# Redesigning an antibody Fv against an ArnR1-like winged-helix domain

## The site and the starting Fv

The target was an ArnR1-like winged helix-turn-helix domain-containing protein from Spirosoma; the sequence used may be one domain of it. The site posed a mixed chemical problem. Acidic residues (E61, E64, E71 and D72) lay among greasy ones (M48, V50, L65, L67 and I68), with basic R75 close by and a loop at Y15 and N16 along one edge. A binder therefore had to pair charges without leaving hydrophobic surface uncovered.

Target sequence: MIITFAQYCILTATYNGATASEVQCKTTLNPLMINFYLNELLKSGFVMIVEQKNTEPLRYEVSELGLIYIEDYERANPELVIRRATYEAGKQ

The binder was an antibody Fv. Its residues are marked VH or VL and numbered sequentially along each chain.

Starting design: VH: EVQLQQSGAELVKPGASVKLSCTASGFTDTNYLTHWVKQRPEQGLEWIGRIASGNRYKKYDPKFQGKATITADTSSNSAYLQLSSLTSEDTAVYYCSRLTPNFETDYWGQGTLVTVSA VL: DIQMTQSPSSLSASLGGKVTITCKASQDISRYTAWYQHKPGKGPRLLIHYSSKLAPGIPSRFSGSGSGRDYSFSISNLEPEDIATYYCLQYFRGRTFGGGTKLEIK

Here is the predicted structure of the unmutated complex.
Amino acid sequence: MIITFAQYCILTATYNGATASEVQCKTTLNPLMINFYLNELLKSGFVMIVEQKNTEPLRYEVSELGLIYIEDYERANPELVIRRATYEAGKQ
Amino acid sequence: EVQLQQSGAELVKPGASVKLSCTASGFTDTNYLTHWVKQRPEQGLEWIGRIASGNRYKKYDPKFQGKATITADTSSNSAYLQLSSLTSEDTAVYYCSRLTPNFETDYWGQGTLVTVSA
Amino acid sequence: DIQMTQSPSSLSASLGGKVTITCKASQDISRYTAWYQHKPGKGPRLLIHYSSKLAPGIPSRFSGSGSGRDYSFSISNLEPEDIATYYCLQYFRGRTFGGGTKLEIK
């Protein structure tokens, strides 16, 4: 019932939808860990598949249950700073 | 078959408390989320709060803080809503709902009418 | 605290027609919105979640779209069974229902 830091990072990385590759970029976690955790989170109902096309990678999104676990984790760990989503606005 | 059975209608006096129940059958998941929802006559749906399995992750809409207490009993596959210090504003139908873990669908109880009358 | 402003509050439309209902969130809710149908004497019925994904068993004449703060829901080929009150819901942080839209079919 309590999520780990790695699981928290993966869940928050799936806001607005993400592929496993995008989660890897956002979290900098080991690729084997990412695929393993996404599969376990999917089985447990913490993420869902949002869009699936035959020629494109699966896109994941955090479920309502996952959102609740994120909120609980952040409440218990107020000093953690987790960067969300890609920094936008013309930076090259 | 999956069902949520809610306790029967209540007629109660102002100032009293009432405890409503919602019992699930046909569910096999160990991680689940139960929501409580209020509907006053001629009004819309209002979210009261939620609870996860094992009495964890309670959250209430601020409007219901101090009014509502949500609990669960995993051994009986039940959730409860207690309403305290009842007033006429608490006269409503109260629904419980339970999601499948991946939000593919949800199930709702039939509703429990609570009437607060002097 | 996230508010959901649903429009319109009531609608009247013809059989076979199309209606559209909108909800505006007070903040970005990242597509964590759902649409419910509610008929008197019954529990609400989930139609759409995550802005546009049909719940199992829901006909494709129901549809949803939107992102950020702005969401819409449509019913095409209206049937007599569609007489109901419809609600949007945000579930990004806690839950908030919209005010509802009462649909009549003339």
């Amino acid at each position: 019932m309590i999520i780990t830091f790695a699981q928290y990072c993966i869940l928050t990385a799936t806001y607005n939808g993400a592929t496993a590759s995008e989660v890897q970029c956002k979290t900098t976690l080991n690729p084997l860990m990412i695929n393993f955790y996404l599969n376990e989170l999917l089985k447990s109902g913490f993420v869902m598949i949002v869009e699936q096309k035959n020629t494109e990678p699966l896109r994941y999104e955090v479920s309502e249950l996952g959102l609740i676990y994120i909120e609980d984790y952040e409440r218990a760990n107020p000093e953690l700073v987790i960067r969300r989503a890609t920094y936008e606005a013309g930076k090259q | 078959e999956v069902q949520l059975q809610q306790s029967g209608a209540e007629l109660v006096k102002p100032g009293a408390s009432v405890k409503l129940s919602c019992t699930a059958s046909g569910f096999t998941d160990t991680n689940y989320l139960t929501h409580w929802v209020k509907q006053r006559p001629e009004q819309g749906l209002e979210w009261i709060g939620r609870i996860a399995s094992g009495n964890r992750y309670k959250k209430y809409d601020p409007k219901f803080q101090g009014k509502a207490t949500i609990t669960a009993d995993t051994s009986s596959n039940s959730a409860y809503l207690q309403l305290s210090s009842l007033t006429s504003e608490d006269t409503a139908v109260y629904y419980c709902s339970r999601l499948t873990p991946n939000f593919e669908t949800d199930y709702w109880g039939q509703g429990t009418l609570v009437t607060v009358s002097a | 605290d996230i508010q959901m402003t649903q429009s319109p509050s009531s609608l009247s439309a013809s059989l076979g027609g199309k209606v559209t209902i909108t909800c505006k969130a007070s903040q970005d809710i990242s597509r964590y919105t759902a649409w419910y149908q509610h008929k008197p004497g019954k529990g609400p019925r989930l139609l759409i979640h995550y802005s546009s994904k049909l719940a199992p068993g829901i006909p494709s004449r129901f549809s949803g779209s939107g992102s950020g703060r702005d969401y819409s829901f449509s019913i095409s080929n209206l049937e007599p069974e569609d007489i109901a009150t419809y609600y949007c819901l945000q579930y990004f942080r806690g839950r908030t229902f919209g005010g509802g839209t009462k649909l009549e079919i003339k």

In its modelled complex, VH K59 and VL R95 formed salt bridges with target E71 and E64, while VH L33 and VL Y32 covered hydrophobic surface. All structures and binding outcomes reported here were computed; none was measured.

## The VL loop facing N16

With VL S30G in place, the target was predicted to be engaged better than by the starting design, and this mutant became the working design. Both serine and glycine made only marginal contact with target N16. Elsewhere, VH R50 gained a salt bridge with D72, while VL Y32 lost a hydrogen bond to the backbone of V62. The local contacts do not explain the gain.

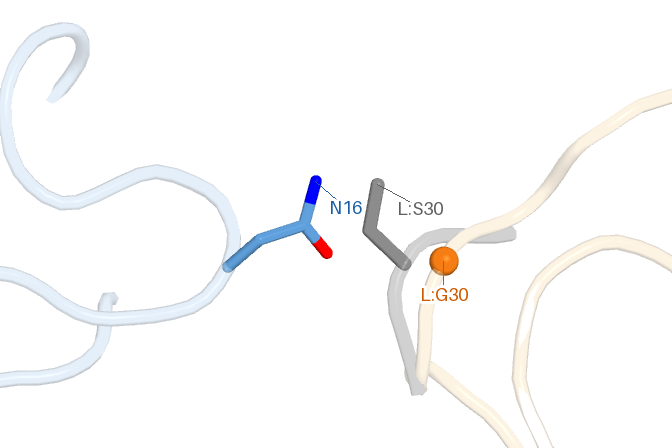
Close-up of VL S30G near target N16, with the old side chain in gray, the new one in orange and the target residue in blue. These views use one predicted model apiece and draw its polar contacts as dashes; some don't hold up in repeat predictions, and the text doesn't count them.

For the triple mutant VH L33Q + VH Y57W + VL Y32R, the predicted direction of binding was downward, and steeply so; the working design stayed. VL Y32 had lain against target Y15, E61, V62 and L67 and hydrogen-bonded to E61 and the N16 backbone. VH L33 had covered E64 and I68, and VH Y57 had met Y69 and D72. The mutant's predicted structure was too uncertain to read new contacts. Arginine probably could not replace the tyrosine ring against V62 and L67, but the three replacements were not separated.

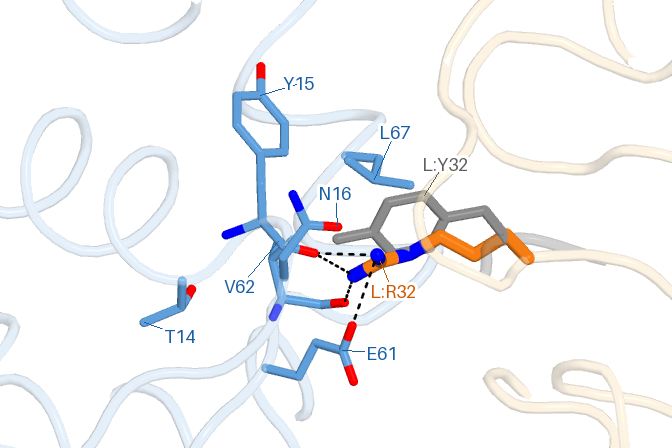
Close-up of VL Y32R with target residues T14, Y15, N16, E61, V62 and L67.

## VH loops beside L65, Y69 and D72

VH A52D + VH F103M + VL G30D was tried next; binding to the target dropped, per the model, and the working design was kept. VH F103 had rested on target G45 and L65, contacts that methionine did not hold. VL D30 only grazed N16 and R84, and the VH H35 hydrogen bond to E64 disappeared. VH D52 came near target D72, so repulsion between two acids may have contributed.

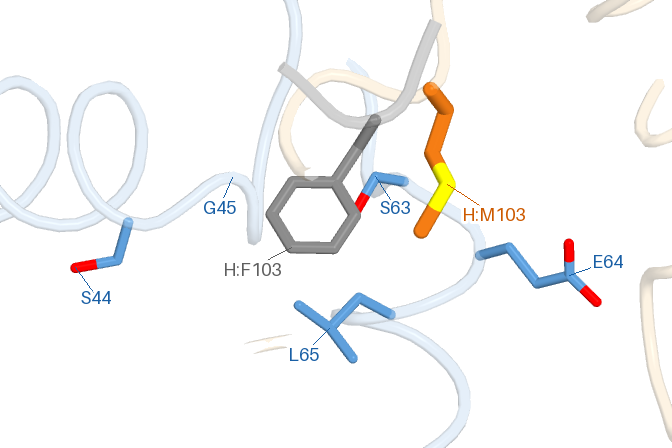
Close-up of VH F103M with target residues S44, G45, S63, E64 and L65.

In terms of predicted binding, VH S53P + VH Y57E + VL G30S was a step backward from the working design, which was retained. VH Y57 had covered target Y69 and D72, whereas glutamate only brushed D72, an acid that would be expected to repel it. VH P53 gave up serine's hydrogen bond to Y69 but reached L65. VL S30 restored the original residue and still made only slight contact with Y15 and N16. The mutant also lost the VH R50 salt bridge with D72.

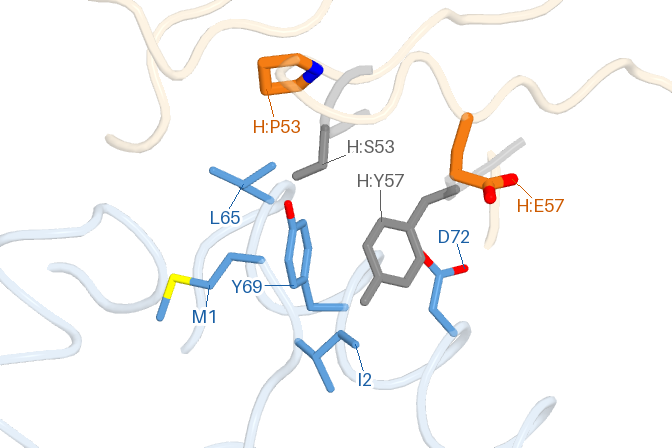
Close-up of VH Y57E and VH S53P with target residues M1, I2, L65, Y69 and D72.

For VH N102R + VL F92L, the predicted change in binding was an increase, and the pair was carried forward as the working design. VL L92 covered the same target residues as phenylalanine had, Y15 and L67, as a smaller hydrophobic side chain could. VH R102 made slight contact with K43 and G45, where asparagine had made none that lasted. Since K43 is also basic, charge attraction does not account for the gain, and the pair was not separated.

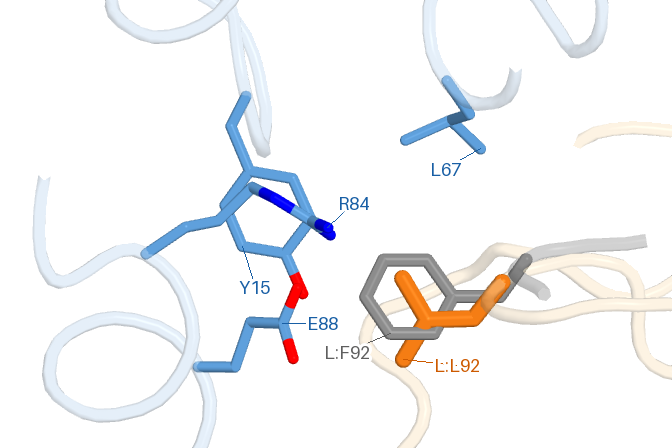
Close-up of VL F92L with target residues Y15, L67, R84 and E88.

VH S53T was predicted to make the binder bind the target no differently, so the working design stood. Neither serine nor threonine held a steady target contact in this context, although the VH G54 backbone lost its hydrogen bond to target Y69. The two side chains are both small and carry a hydroxyl, which probably explains why the exchange mattered so little.

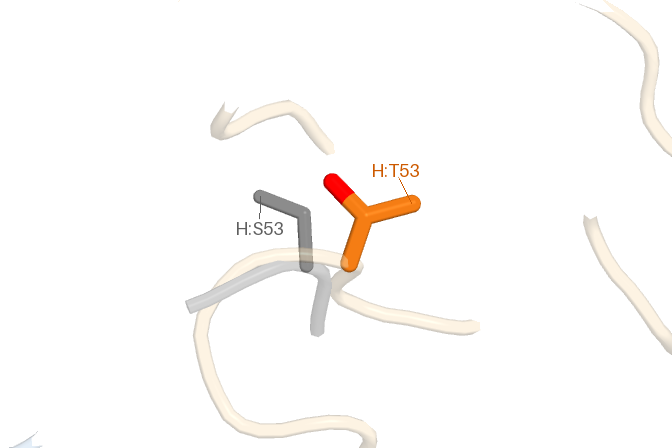
Close-up of VH S53T, with no target residue close enough to be drawn.

## VL 49 and 50, and the tip of CDR-H3

With VH P101A + VL G30L + VL H49S in place, the target was predicted to be engaged worse than by the working design, which remained. VL L30 gained contact with target Y15 and N16. VH A101 kept proline's contact with G45 but not with L65, and VL S49 lost histidine's hold on M48. Serine was probably too small to cover M48, though the replacements were not tested apart.

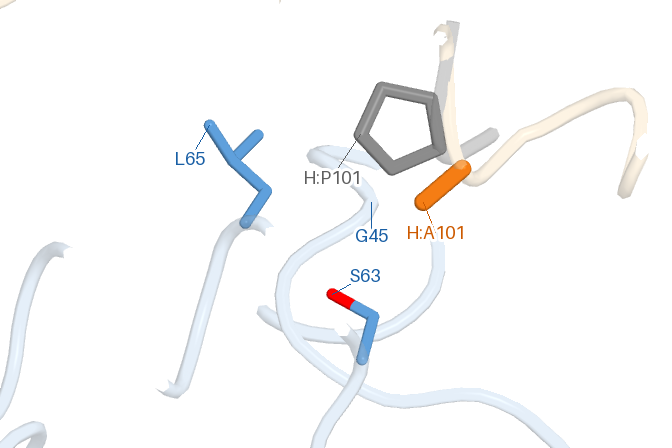
Close-up of VH P101A with target residues G45, S63 and L65.

For VH P101S + VH R102A + VL Y50H, predicted binding moved downward, and the working design was unchanged. VL H50 kept tyrosine's hydrogen bond to target E61 and its contact with M48, but not the one with V50. VH S101 touched S44, G45 and L65 only lightly, and VH A102 touched nothing steadily. The VL K53 hydrogen bond to the I49 backbone also vanished, a polar loss that may have contributed.

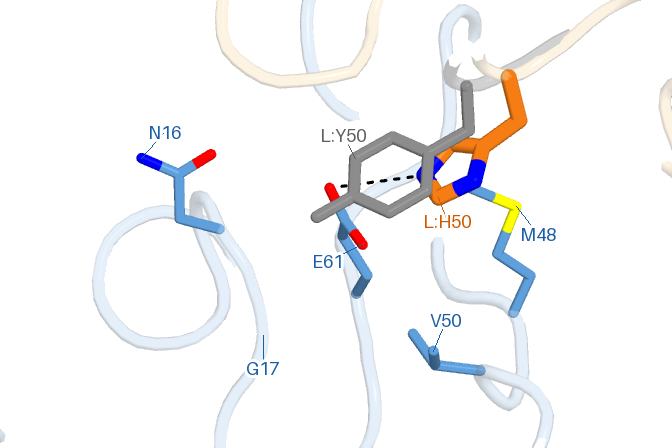
Close-up of VL Y50H with target residues N16, G17, M48, V50 and E61.

VH K58S + VH L99A + VL Y50G followed; binding dropped, per the model, and the mutant was not adopted. VL G50, with no side chain, gave up every contact tyrosine had made with target M48, V50 and E61. VH A99 no longer reached E64, and the VH residue 58 backbone lost its hydrogen bond to R75. New contacts from VH N31 to S44 and L65 did not make up the difference. Lost side-chain bulk is the likeliest common thread.

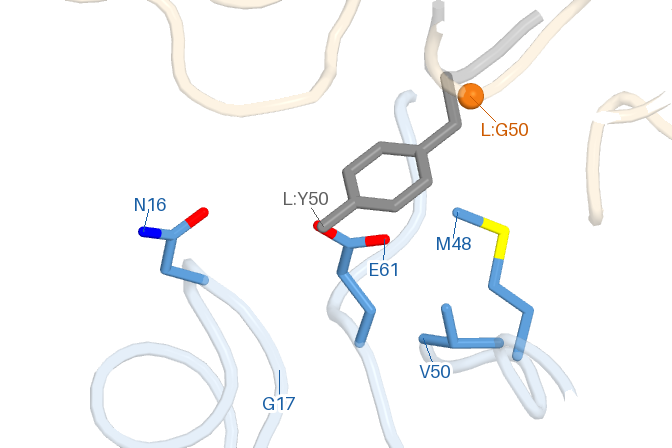
Close-up of VL Y50G with target residues N16, G17, M48, V50 and E61.

## From VL Y32 across to CDR-H2

In terms of predicted binding, VH Y57A + VH L99T + VL Y32F was a step backward from the working design, which was kept. VL F32 still lay against target Y15, E61, V62 and L67, but without a hydroxyl it lost the hydrogen bonds to E61 and the N16 backbone. That loss may have counted, yet VH A57 also made only weak contact with D72, and VH T99 left E64 uncovered.

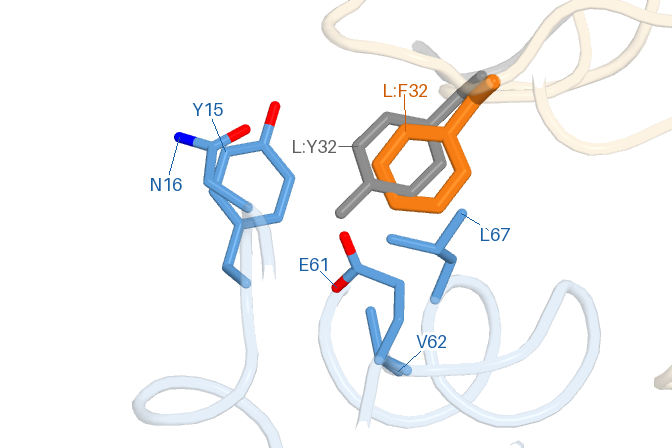
Close-up of VL Y32F with target residues Y15, N16, E61, V62 and L67.

For VH A52K + VH K58P, the predicted change in binding was a large decrease, and the working design remained in place. The mutant was modelled in a different pose. There, VH K52 formed a salt bridge with target E71 and covered L67 and I68, whereas alanine had touched Y69. VH P58 only skimmed Y15, and the backbone hydrogen bond from position 58 to R75 was gone. Proline's rigidity may have disturbed this loop, but lysine's greater size could equally have done so.

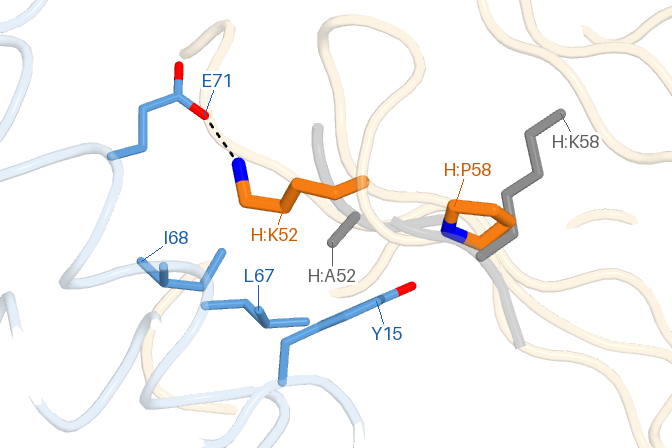
Close-up of VH A52K and VH K58P, with the old binder laid onto the new pose, and target residues Y15, L67, I68 and E71.

## VL 50 and 53 along the M48–V50 strand

VH P101G + VL Y50L + VL K53R was predicted to make the binder bind the target better, and it became the new working design. VL R53 kept lysine's positive charge and its hydrogen bond to the I49 backbone. VL L50 stayed against target E61 but left M48 and V50 and lost tyrosine's hydrogen bond. VH G101 retained only faint contact with G45, S63 and L65. The contacts alone would not have suggested a gain, and its source among the three is unknown.

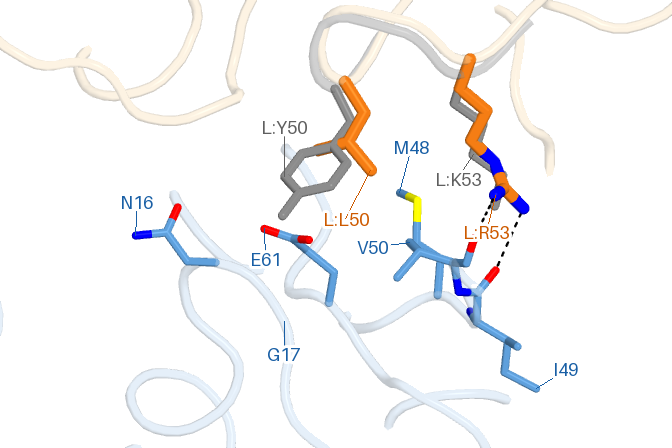
Close-up of VL Y50L and VL K53R with target residues N16, G17, M48, I49, V50 and E61.

## CDR-H2 near D72 and R75, and the remaining VH loops

With VH Y57T + VH K58E in place, the target was predicted to be engaged as well as by the working design, which was left as it was. VH T57 stayed against target D72 and added a hydrogen bond to it. VH E58 lost the backbone hydrogen bond to R75 and kept only light contact, although its charge is opposite to arginine's. These compatible polar groups may have offset the lost tyrosine ring.

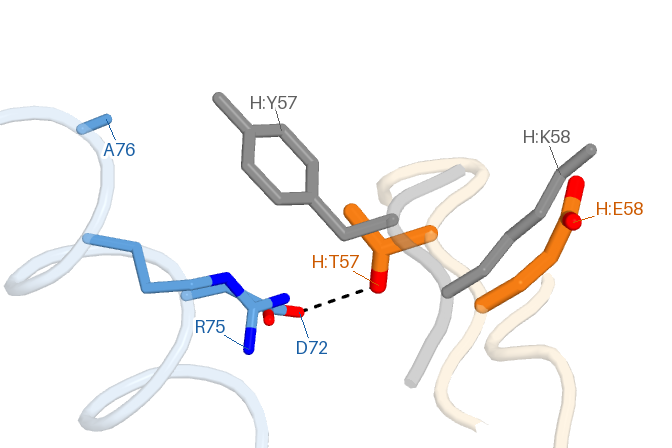
Close-up of VH Y57T and VH K58E with target residues D72, R75 and A76.

For VH S53T + VH L99K, the predicted direction was neither up nor down, and the working design was not replaced. VH L99 had rested on target E64; lysine kept only a light touch there, and VH T53 lost serine's faint contact with Y69. Lysine's charge is compatible with E64, which may have compensated for the weaker contact.

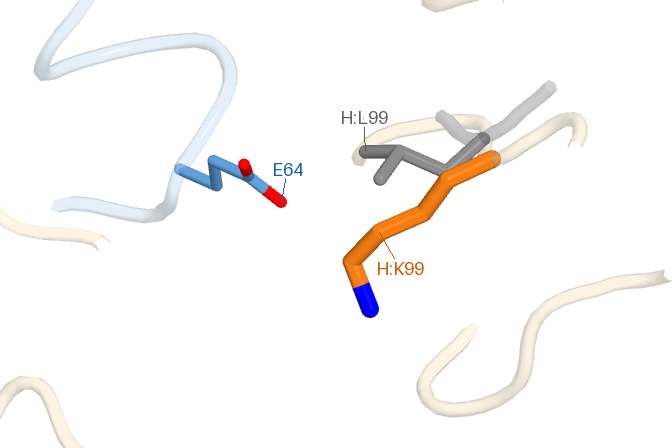
Close-up of VH L99K with target residue E64.

VH D29F was tried alone; binding dropped, per the model, and the working design stayed. Neither aspartate nor phenylalanine held a steady contact with the target, yet the whole pose shifted. The VH G54 backbone lost its hydrogen bonds to the M1 backbone and to Y69. A bulky aromatic ring in place of a small acid may have displaced the loop indirectly.

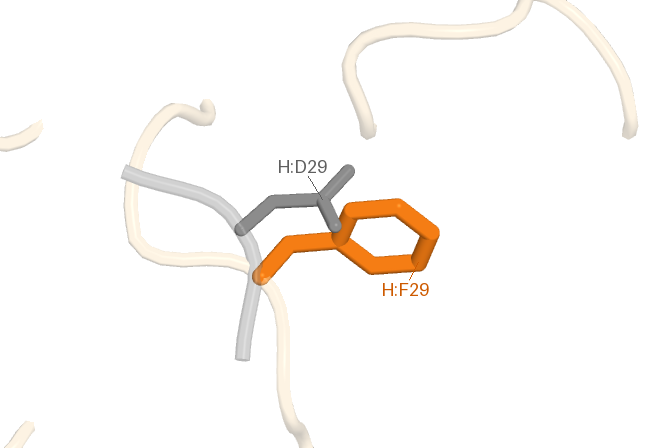
Close-up of VH D29F, with the old binder laid onto the new pose and no target residue close enough to be drawn.

In terms of predicted binding, VH G101T + VH F103T was neither a gain nor a loss relative to the working design, which was kept. VH T101 settled against target S44 and G45, where glycine had made only faint contact. Position 103 had no steady contact before or after, which probably made the loss of its aromatic ring inconsequential here.

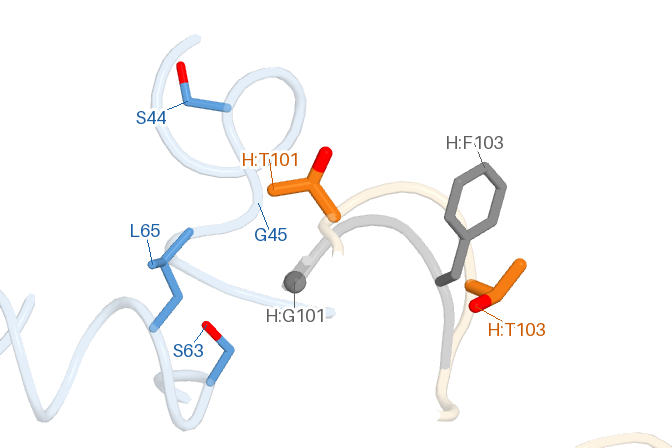
Close-up of VH G101T and VH F103T with target residues S44, G45, S63 and L65.

The overall best was therefore the mutant that introduced VH P101G, VL Y50L and VL K53R on top of the earlier gains. It was predicted to bind far better than the starting design, with a confidently modelled interface.

Final design: VH: EVQLQQSGAELVKPGASVKLSCTASGFTDTNYLTHWVKQRPEQGLEWIGRIASGNRYKKYDPKFQGKATITADTSSNSAYLQLSSLTSEDTAVYYCSRLTGRFETDYWGQGTLVTVSA VL: DIQMTQSPSSLSASLGGKVTITCKASQDIGRYTAWYQHKPGKGPRLLIHLSSRLAPGIPSRFSGSGSGRDYSFSISNLEPEDIATYYCLQYLRGRTFGGGTKLEIK

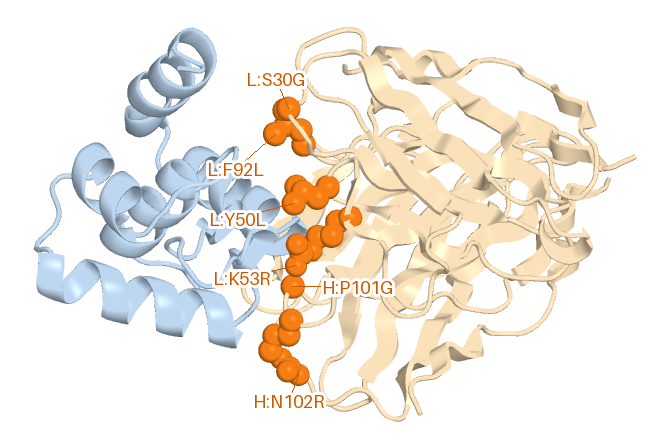
The whole final complex, with the target in pale blue, the binder in pale orange and the side chains that differ from the start as orange spheres.

## What this target wants from a binder

The predictions favor basic side chains facing the acidic patch. In the final model, VH R50 and K59 paired with target D72 and E71, and VL R31 and R95 with E61 and E64. None of these four was varied, so their importance is inferred from contacts alone.

On VL, position 32 favors tyrosine, which offers both a ring for V62 and L67 and a hydroxyl for E61 and the N16 backbone; arginine and phenylalanine appeared only in weaker combinations. Position 30 favors glycine, the one clear single-replacement gain. Position 92 accepts a hydrophobic side chain against Y15 and L67, and position 53 a basic one near the I49 backbone. Leucine at position 50 belonged to a successful set, while histidine and glycine did not. Histidine at position 49 is best kept, on the evidence of one combined mutant.

On VH, position 57 calls for an uncharged side chain that can still meet D72. Threonine was tolerated, whereas glutamate, alanine and tryptophan came in weaker sets. Position 99 tolerated lysine near E64, but shorter alanine and threonine accompanied losses. Position 101 tolerated glycine and threonine, and position 53 threonine. Arginine at position 102 came with a gain that its contacts do not explain.

The predictions advise against acids near D72, proline at VH 53 or 58, and bulk or charge at VH 52, though all of these were tested only in combinations. The warning against phenylalanine at VH 29 is firmer, because that replacement was made alone.